Scientist: The target is a NO VEIN C-terminal domain-containing protein from Eubacteriales, possibly just one domain of it, and the site is a mostly helical surface.

The target sequence is: MINENQVVDYVCKYLEDNNYTVDEHRNTNEKGYDIVAFNENGKKLIIEAKGGTSSKPGTNRYGKDFNQKQVKTHVSVAIYAVGKVINFDPDCEVGIALPENDEHVRAMKKIQKVIDLLAIKVYWVSSNGEVTVE

The starting minibinder, 86 residues long, is: NEEEEEEKIIDELEKMAFKALENVDIEAIEKAMKLILTALESAKSPKFRKELRKLYKQAKDLLEVLKIAEKIREKRKAKKKKKKKQ

In silico complex, binder last:
């Protein structure tokens, strides 16, 4: 099981390997967005990431897998976050990065209509750090 | 008990919001927002009120996303009809 910080790290490495420049100041003027990157042409990509386990030390959930209700909440928050980007900067590309597990896959499949309409890229991160993009 | 009923209410409202997202259903999310406001009228627990206000904000944000999605859907339909007539 990987947490949000691990998801971010793996996706940033993937982006750098694919000719993106990743902004190391992740909380610049786009508060709450986990990854800001630019492709070879300077086109901006903003990705919201969620983990499969809590990354906040000292919580009851630290290191524990999220249940299905929590996963649905995470997906909804992520959709809202990237929707705000689209509304503010319609030329910006947007993505959501998630651990590739059954709970997140099921939740994202349920909202596929919105994902398609908003042209959201989904970055699936396996437990060994492999990233696939849909 | 009271806390269990309050948690149940939050759960049902969250389910309504996610279902609206699944279906790109603006009316459903607006209904959920109205139900949250109705719950706030009688809610006395500060924790419950805080959760309801948080849920209302989330539902309002999702409404804006669904409006954007609907605009894109309508533009695609209009563009497609224009091409067929040419």
């Amino acid at each position: 099981m990987i947490n949000e910080n691990q998801v971010v790290d793996y996706v940033c490495k993937y982006l750098e390997d694919n000719n993106y420049t990743v902004d190391e100041h992740r909380n610049t003027n786009e508060k709450g967005y986990d990854i800001v990157a630019f492709n070879e042409n300077g086109k901006k990509l903003i990705i919201e990431a969620k983990g499969g386990t809590s990354s906040k030390p000292g919580t009851n959930r630290y290191g524990k897998d999220f249940n299905q209700k929590q996963v649905k909440t995470h997906v909804s928050v992520a959709i809202y976050a990237v929707g705000k980007v689209i509304n503010f900067d319609p030329d910006c590309e947007v993505g959501i990065a998630l651990p590739e597990n059954d709970e997140h896959v099921r939740a994202m499949k349920k909202i596929q209509k919105v994902i398609d309409l908003l042209a959201i890229k989904v970055y699936w991160v396996s437990s060994n750090g492999e990233v696939t993009v849909e | 008990n009271e806390e269990e009923e309050e948690e149940k209410i939050i759960d049902e409202l969250e389910k309504m919001a996610f279902k609206a997202l699944e279906n790109v259903d603006i009316e459903a999310i607006e209904k959920a927002m109205k139900l949250i406001l109705t719950a706030l009228e009688s809610a006395k627990s500060p924790k419950f009120r805080k959760e309801l206000r948080k849920l209302y904000k989330q539902a309002k944000d999702l409404l804006e996303v669904l409006k954007i999605a609907e605009k894109i859907r309508e533009k695609r339909k209009a563009k497609k009809k224009k091409k067929k007539k040419q």

How do they meet?

Colleague: All structures and effects here are expectations from a prediction model, and real binding may differ. The binder's first helix faces target Lys69, Lys72, Lys110, Ile111 and Val114. Its third runs along target Ser76, Ile79, Tyr80, Asn87, Leu117 and Leu118.

Scientist: What happens with Q58N, A69R, I72L and R76I in the binder?

Colleague: The modelled interface deteriorates sharply, leaving no reliable pose. Binder Ala69 and Ile72 originally rest on target Leu117, whose backbone hydrogen-bonds to binder Arg76. Isoleucine cannot make that bond, and arginine may crowd position 69, but neither is tested alone. The start remains the incumbent, our best so far.

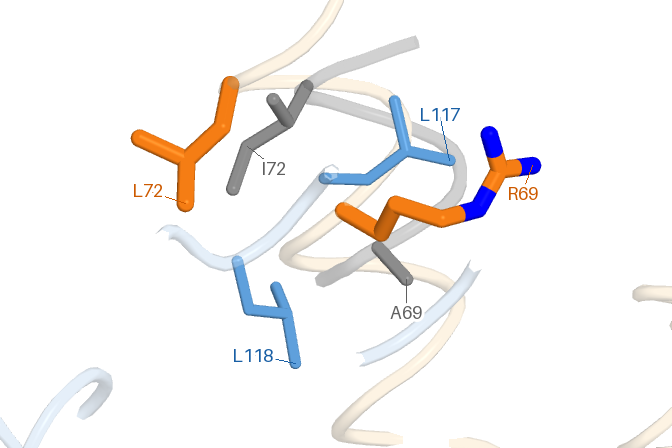
A69R and I72L near target Leu117 and Leu118, with old side chains gray, new ones orange and target residues blue. The close-ups each come from a single predicted structure, whose polar contacts are dashed; only those that persist from model to model count as bonds in the text.

Scientist: And F18W?

Colleague: It comes out ahead in the prediction and becomes the incumbent. In the binder's first helix, tryptophan keeps phenylalanine's contacts with target Lys72 and Ile111, trading Lys110 for Val75 and Ala107. The larger ring probably fills this largely nonpolar patch better.

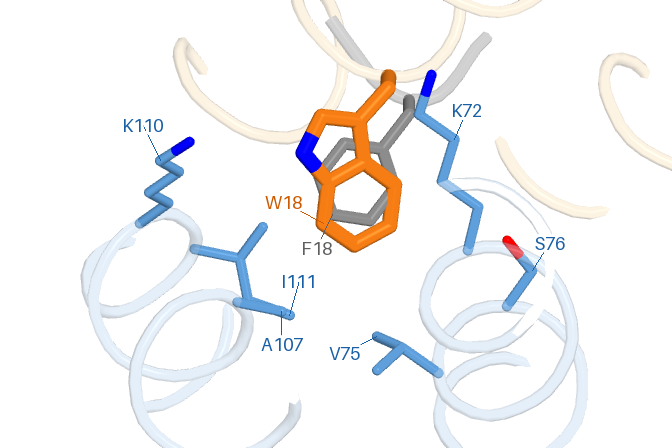
F18W among target Lys72, Val75, Ser76, Ala107, Lys110 and Ile111.

Scientist: How about E14D, L21G, E22T and Q58D?

Colleague: They are predicted to be severely damaging, with no dependable placement. Glycine removes the leucine covering target Ile111 and Val114 and may loosen the helix. The other substitutions shorten side chains touching target Lys69, Lys110 and Ser76, so blame is uncertain.

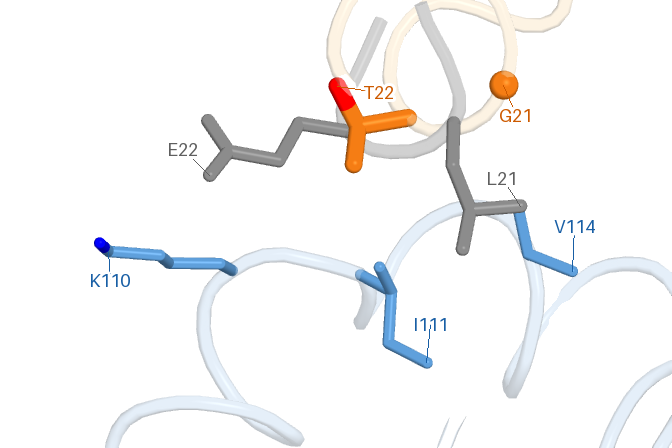
E22T and L21G beside target Lys110, Ile111 and Val114.

Scientist: What does Q58I do?

Colleague: The prediction is essentially unchanged, so the incumbent stays. Binder Gln58 hydrogen-bonds to target Ser76, while isoleucine only grazes it. That bond appears dispensable.

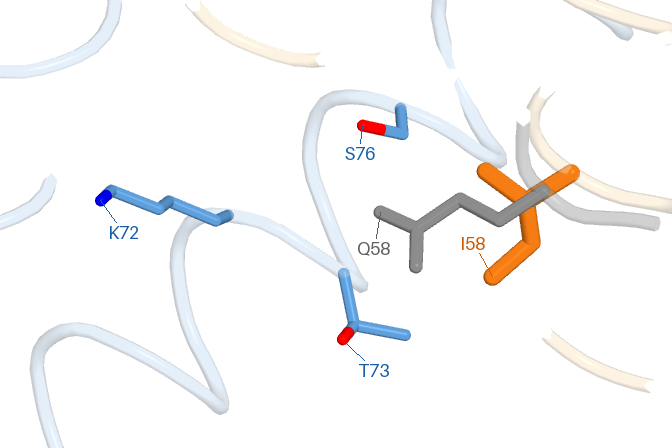
Q58I near target Lys72, Thr73 and Ser76.

Scientist: And R76K?

Colleague: It is predicted to be tolerated, but is not kept. Lysine preserves the charge yet loses arginine's hydrogen bond to the backbone of target Leu117. Losing that bond alone therefore seems unlikely to explain the first candidate.

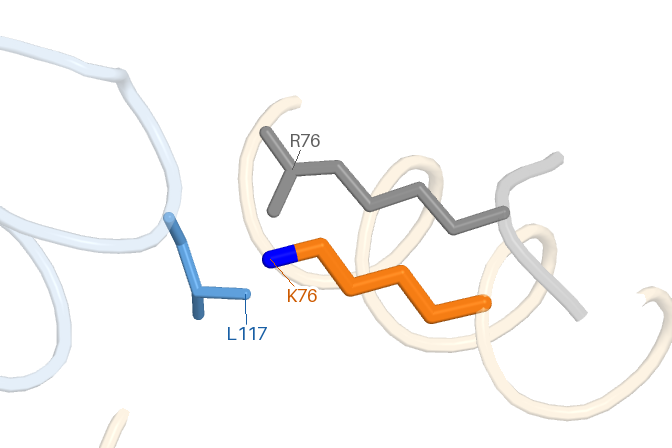
R76K by target Leu117, with the old binder superimposed on the new pose.

Scientist: What about K54E?

Colleague: The modelled interface improves, giving a new incumbent. Neither residue steadily touches the target from this third-helix position. Elsewhere, binder Glu14 gains a salt bridge to target Lys72 and binder Trp18 reaches target Ser76, while binder Asp11 loses its bridge to target Lys69. Extra negative charge may suit this lysine-rich site, though no direct contact explains the gain.

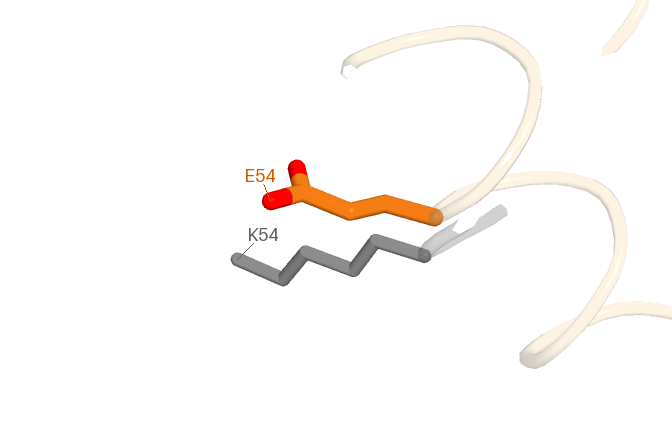
K54E, with no target residue close enough to draw.

Scientist: How do E14H, E22R, D61I and R73I fare?

Colleague: This candidate falls far behind in the prediction, without a trustworthy pose. Three acidic side chains go, including the partner of target Lys72, and arginine brings positive charge beside target Lys110. Poorer charge matching is a plausible cause.

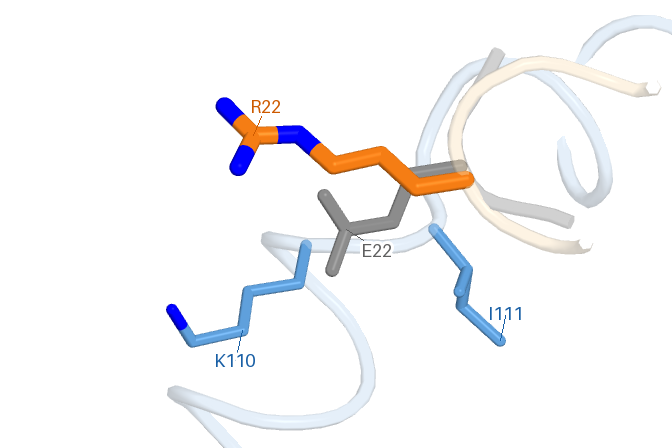
E22R near target Lys110 and Ile111.

Scientist: And A78G?

Colleague: The model shows no real change, and the incumbent stands. This third-helix position makes no lasting target contact with either residue.

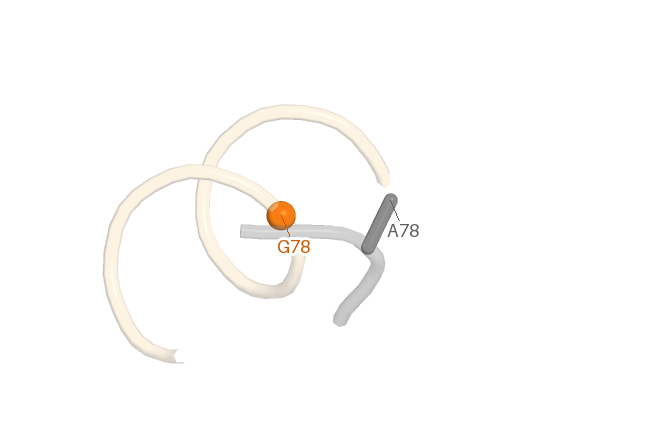
A78G, with no target residue within drawing range.

Scientist: What does D61G do?

Colleague: It is predicted to be damaging and is dropped. Binder Asp61 lies against target Tyr80, which glycine scarcely reaches. The contacts of binder Glu14 with target Lys72 and binder Trp18 with target Ser76 also go, suggesting that Asp61 helps seat the binder.

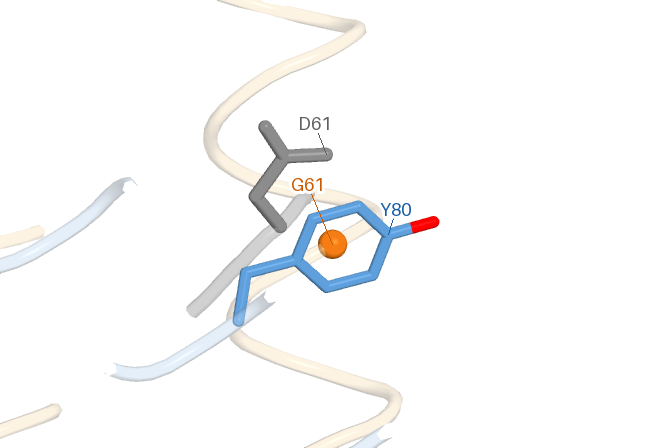
D61G beside target Tyr80.

Scientist: How about L21I, E64S, I72M and R73E?

Colleague: They come out level in the prediction and are not adopted. Binder Ile21 still covers target Ile111 and Val114, and binder Ser64 still meets target Tyr80. Methionine shifts position 72 from target Leu118 to Ile86, and glutamate settles against target Leu117. The nonpolar contacts seem largely preserved or replaced.

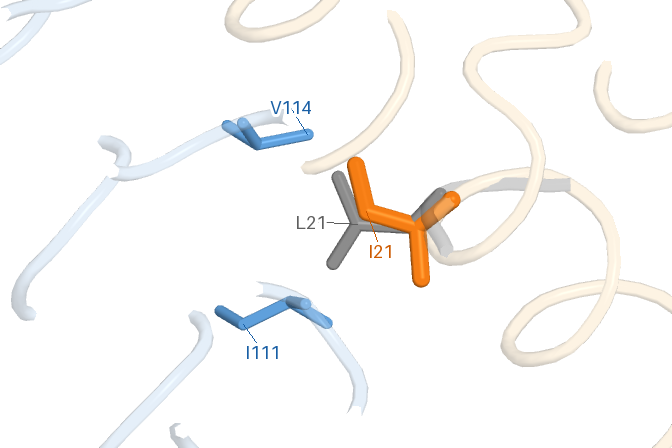
L21I against target Ile111 and Val114.

Scientist: And E22D, V65I, I68Y and K71Q?

Colleague: The modelled interface deteriorates badly, and the pose becomes uncertain. In the incumbent, binder Val65 sits on target Ile79 and Tyr80, and binder Ile68 on target Gly83 and Asn87. Larger residues may not fit there, although changing binder Lys71, hydrogen-bonded to target Asn87, or shortening binder Glu22 could also matter.

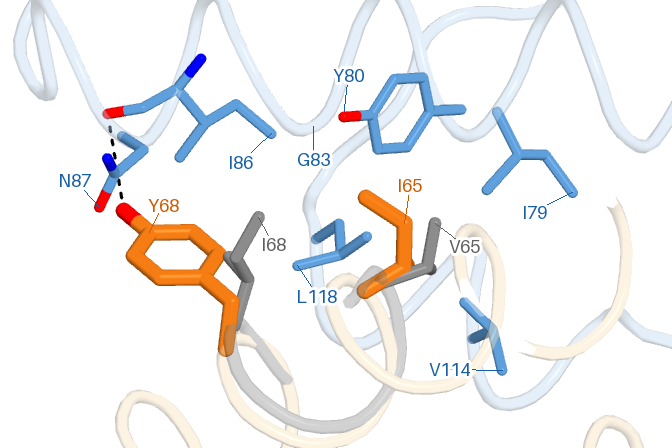
I68Y and V65I near target Ile79, Tyr80, Gly83, Asn87 and Leu118.

Scientist: What about W18Y, E22D, A69F and I72S?

Colleague: The prediction puts them far behind, with no convincing arrangement. Tyrosine shrinks the ring on target Val75 and Ile111, phenylalanine adds bulk against target Leu117, and serine removes nonpolar cover from target Leu118. Any of the substitutions could contribute.

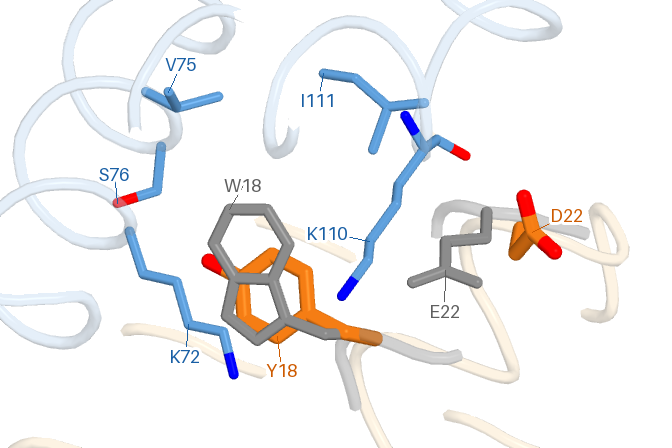
W18Y and E22D near target Lys72, Val75, Lys110 and Ile111, with the variant superimposed on the earlier design's pose.

Scientist: And V65M alone?

Colleague: It is predicted to be highly damaging. Methionine keeps target Ile79 but leaves Tyr80 for Val114 and Leu118. Binder Gln58 loses target Ser76, and binder Glu14 loses its salt bridge. The longer side chain probably shifts the helices, so reaching more hydrophobic residues need not mean a better fit.

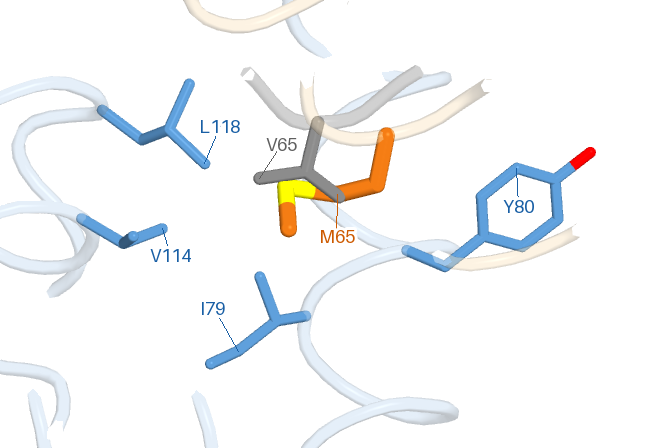
V65M among target Ile79, Tyr80, Val114 and Leu118.

Scientist: How do D11N, K15D, E64F and I72R fare?

Colleague: Together they are predicted to be advantageous and become the incumbent. Binder Asp15 takes over from Glu14 in the salt bridge to target Lys72, while binder Asn11 just brushes target Lys69. Binder Phe64 extends the contact with target Tyr80 across Gly83, Lys84 and Asn87, where glycine leaves room for a ring. Binder Arg72 still touches target Leu118 and adds hydrogen bonds to the backbone of Leu117 and Leu118, as suits arginine at a helix end. No substitution can take sole credit.

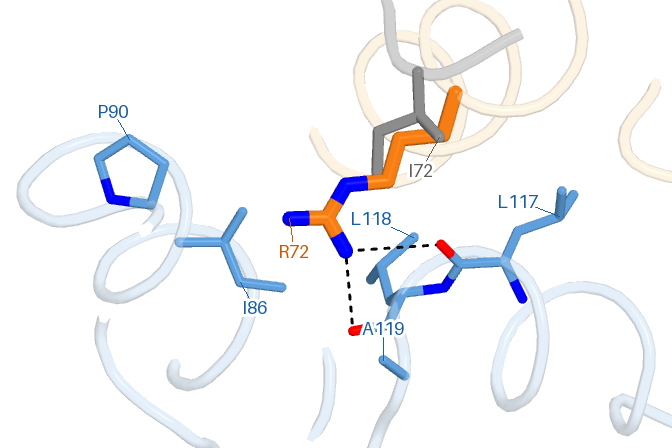
I72R near target Ile86, Pro90, Leu117, Leu118 and Ala119.

Scientist: And D15S, L21F, E22Q and R76W?

Colleague: They are predicted to be tolerated, without displacing the incumbent. Serine loses the bridge to target Lys72, but binder Glu14 resumes it. Phenylalanine adds target Ile79 to leucine's contacts, and glutamine stays on target Lys110. Tryptophan gives up arginine's hold on target Asp116 and Leu117. Gains and losses may cancel.

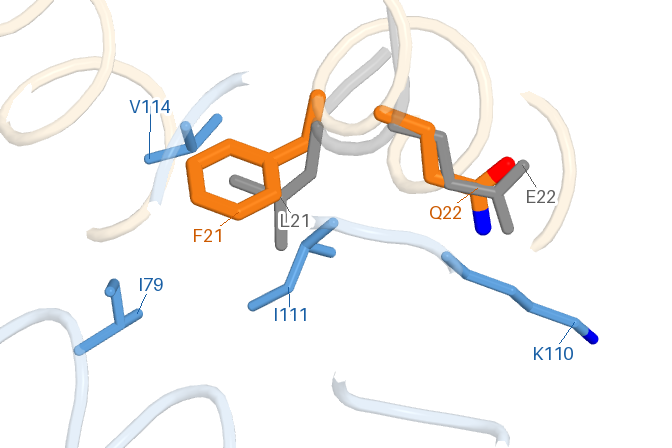
L21F and E22Q by target Ile79, Lys110, Ile111 and Val114.

Scientist: What does D61G do in this incumbent?

Colleague: It comes out even in the prediction and is not kept. Glycine again hardly meets target Tyr80. Binder Phe64 now covers that ring, which may explain why losing the aspartate matters less.

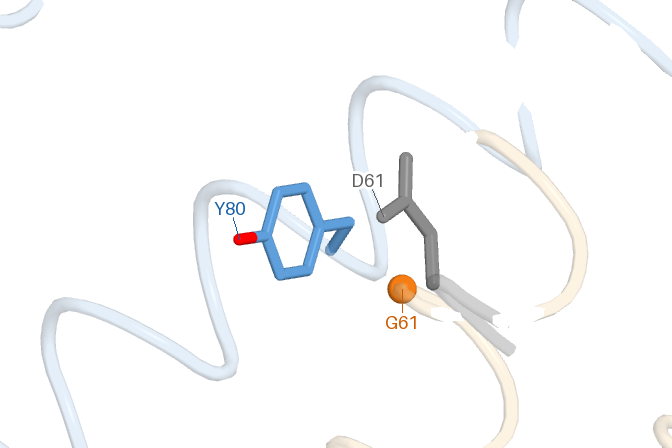
D61G next to target Tyr80.

Scientist: How about F64I, V65F, R72K and R73Y?

Colleague: The modelled interface deteriorates steeply, and no credible pose emerges. Isoleucine removes the ring spanning target Tyr80 to Asn87, lysine has fewer hydrogen-bond donors for the target backbone, and binder position 65 grows again. Crowding there would fit the methionine result, but is not isolated.

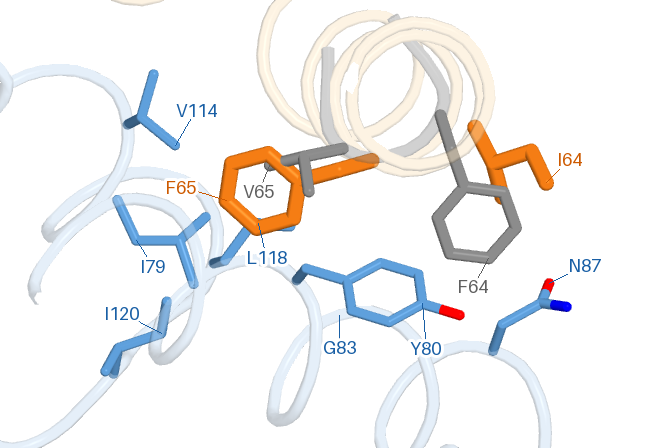
V65F and F64I near target Ile79, Tyr80, Gly83, Asn87 and Leu118.

Scientist: Which design is best overall?

Colleague: The one carrying F18W, K54E, D11N, K15D, E64F and I72R. It comes out far ahead of the start, with a confidently predicted interface.

Its sequence is: NEEEEEEKIINELEDMAWKALENVDIEAIEKAMKLILTALESAKSPKFRKELRELYKQAKDLLFVLKIAEKRREKRKAKKKKKKKQ

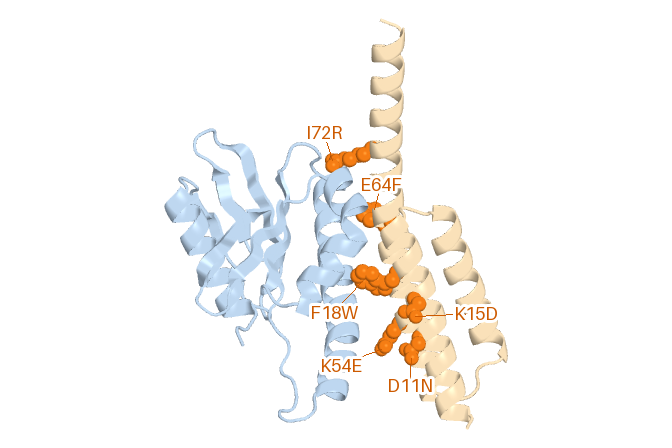
The final complex, with the target pale blue, the binder pale orange and side chains differing from the start as orange spheres.

Scientist: So what does this target want?

Colleague: The predictions favor tryptophan at binder position 18 against target Val75 and Ile111, and a sizeable hydrophobic residue at 21 over target Ile111 and Val114. Along the third helix, they favor compact Val65 on target Ile79 and Tyr80, with binder Ile68 and Ala69 against target Leu118 and Leu117. Binder Phe64 across target Gly83 and binder Arg72 at the target's helix end are favored as part of a group. An acid at binder 14 or 15 suits target Lys72, and glutamate is preferred to lysine at binder 54.

Binder positions 58, 76 and 78 appear more forgiving. The predictions argue against enlarging binder Val65, or removing binder Asp61 without other cover for target Tyr80. Less certainly, since these come only in combinations, they disfavor bulk at binder 68 or 69, glycine at 21 and positive charge facing the target's lysines.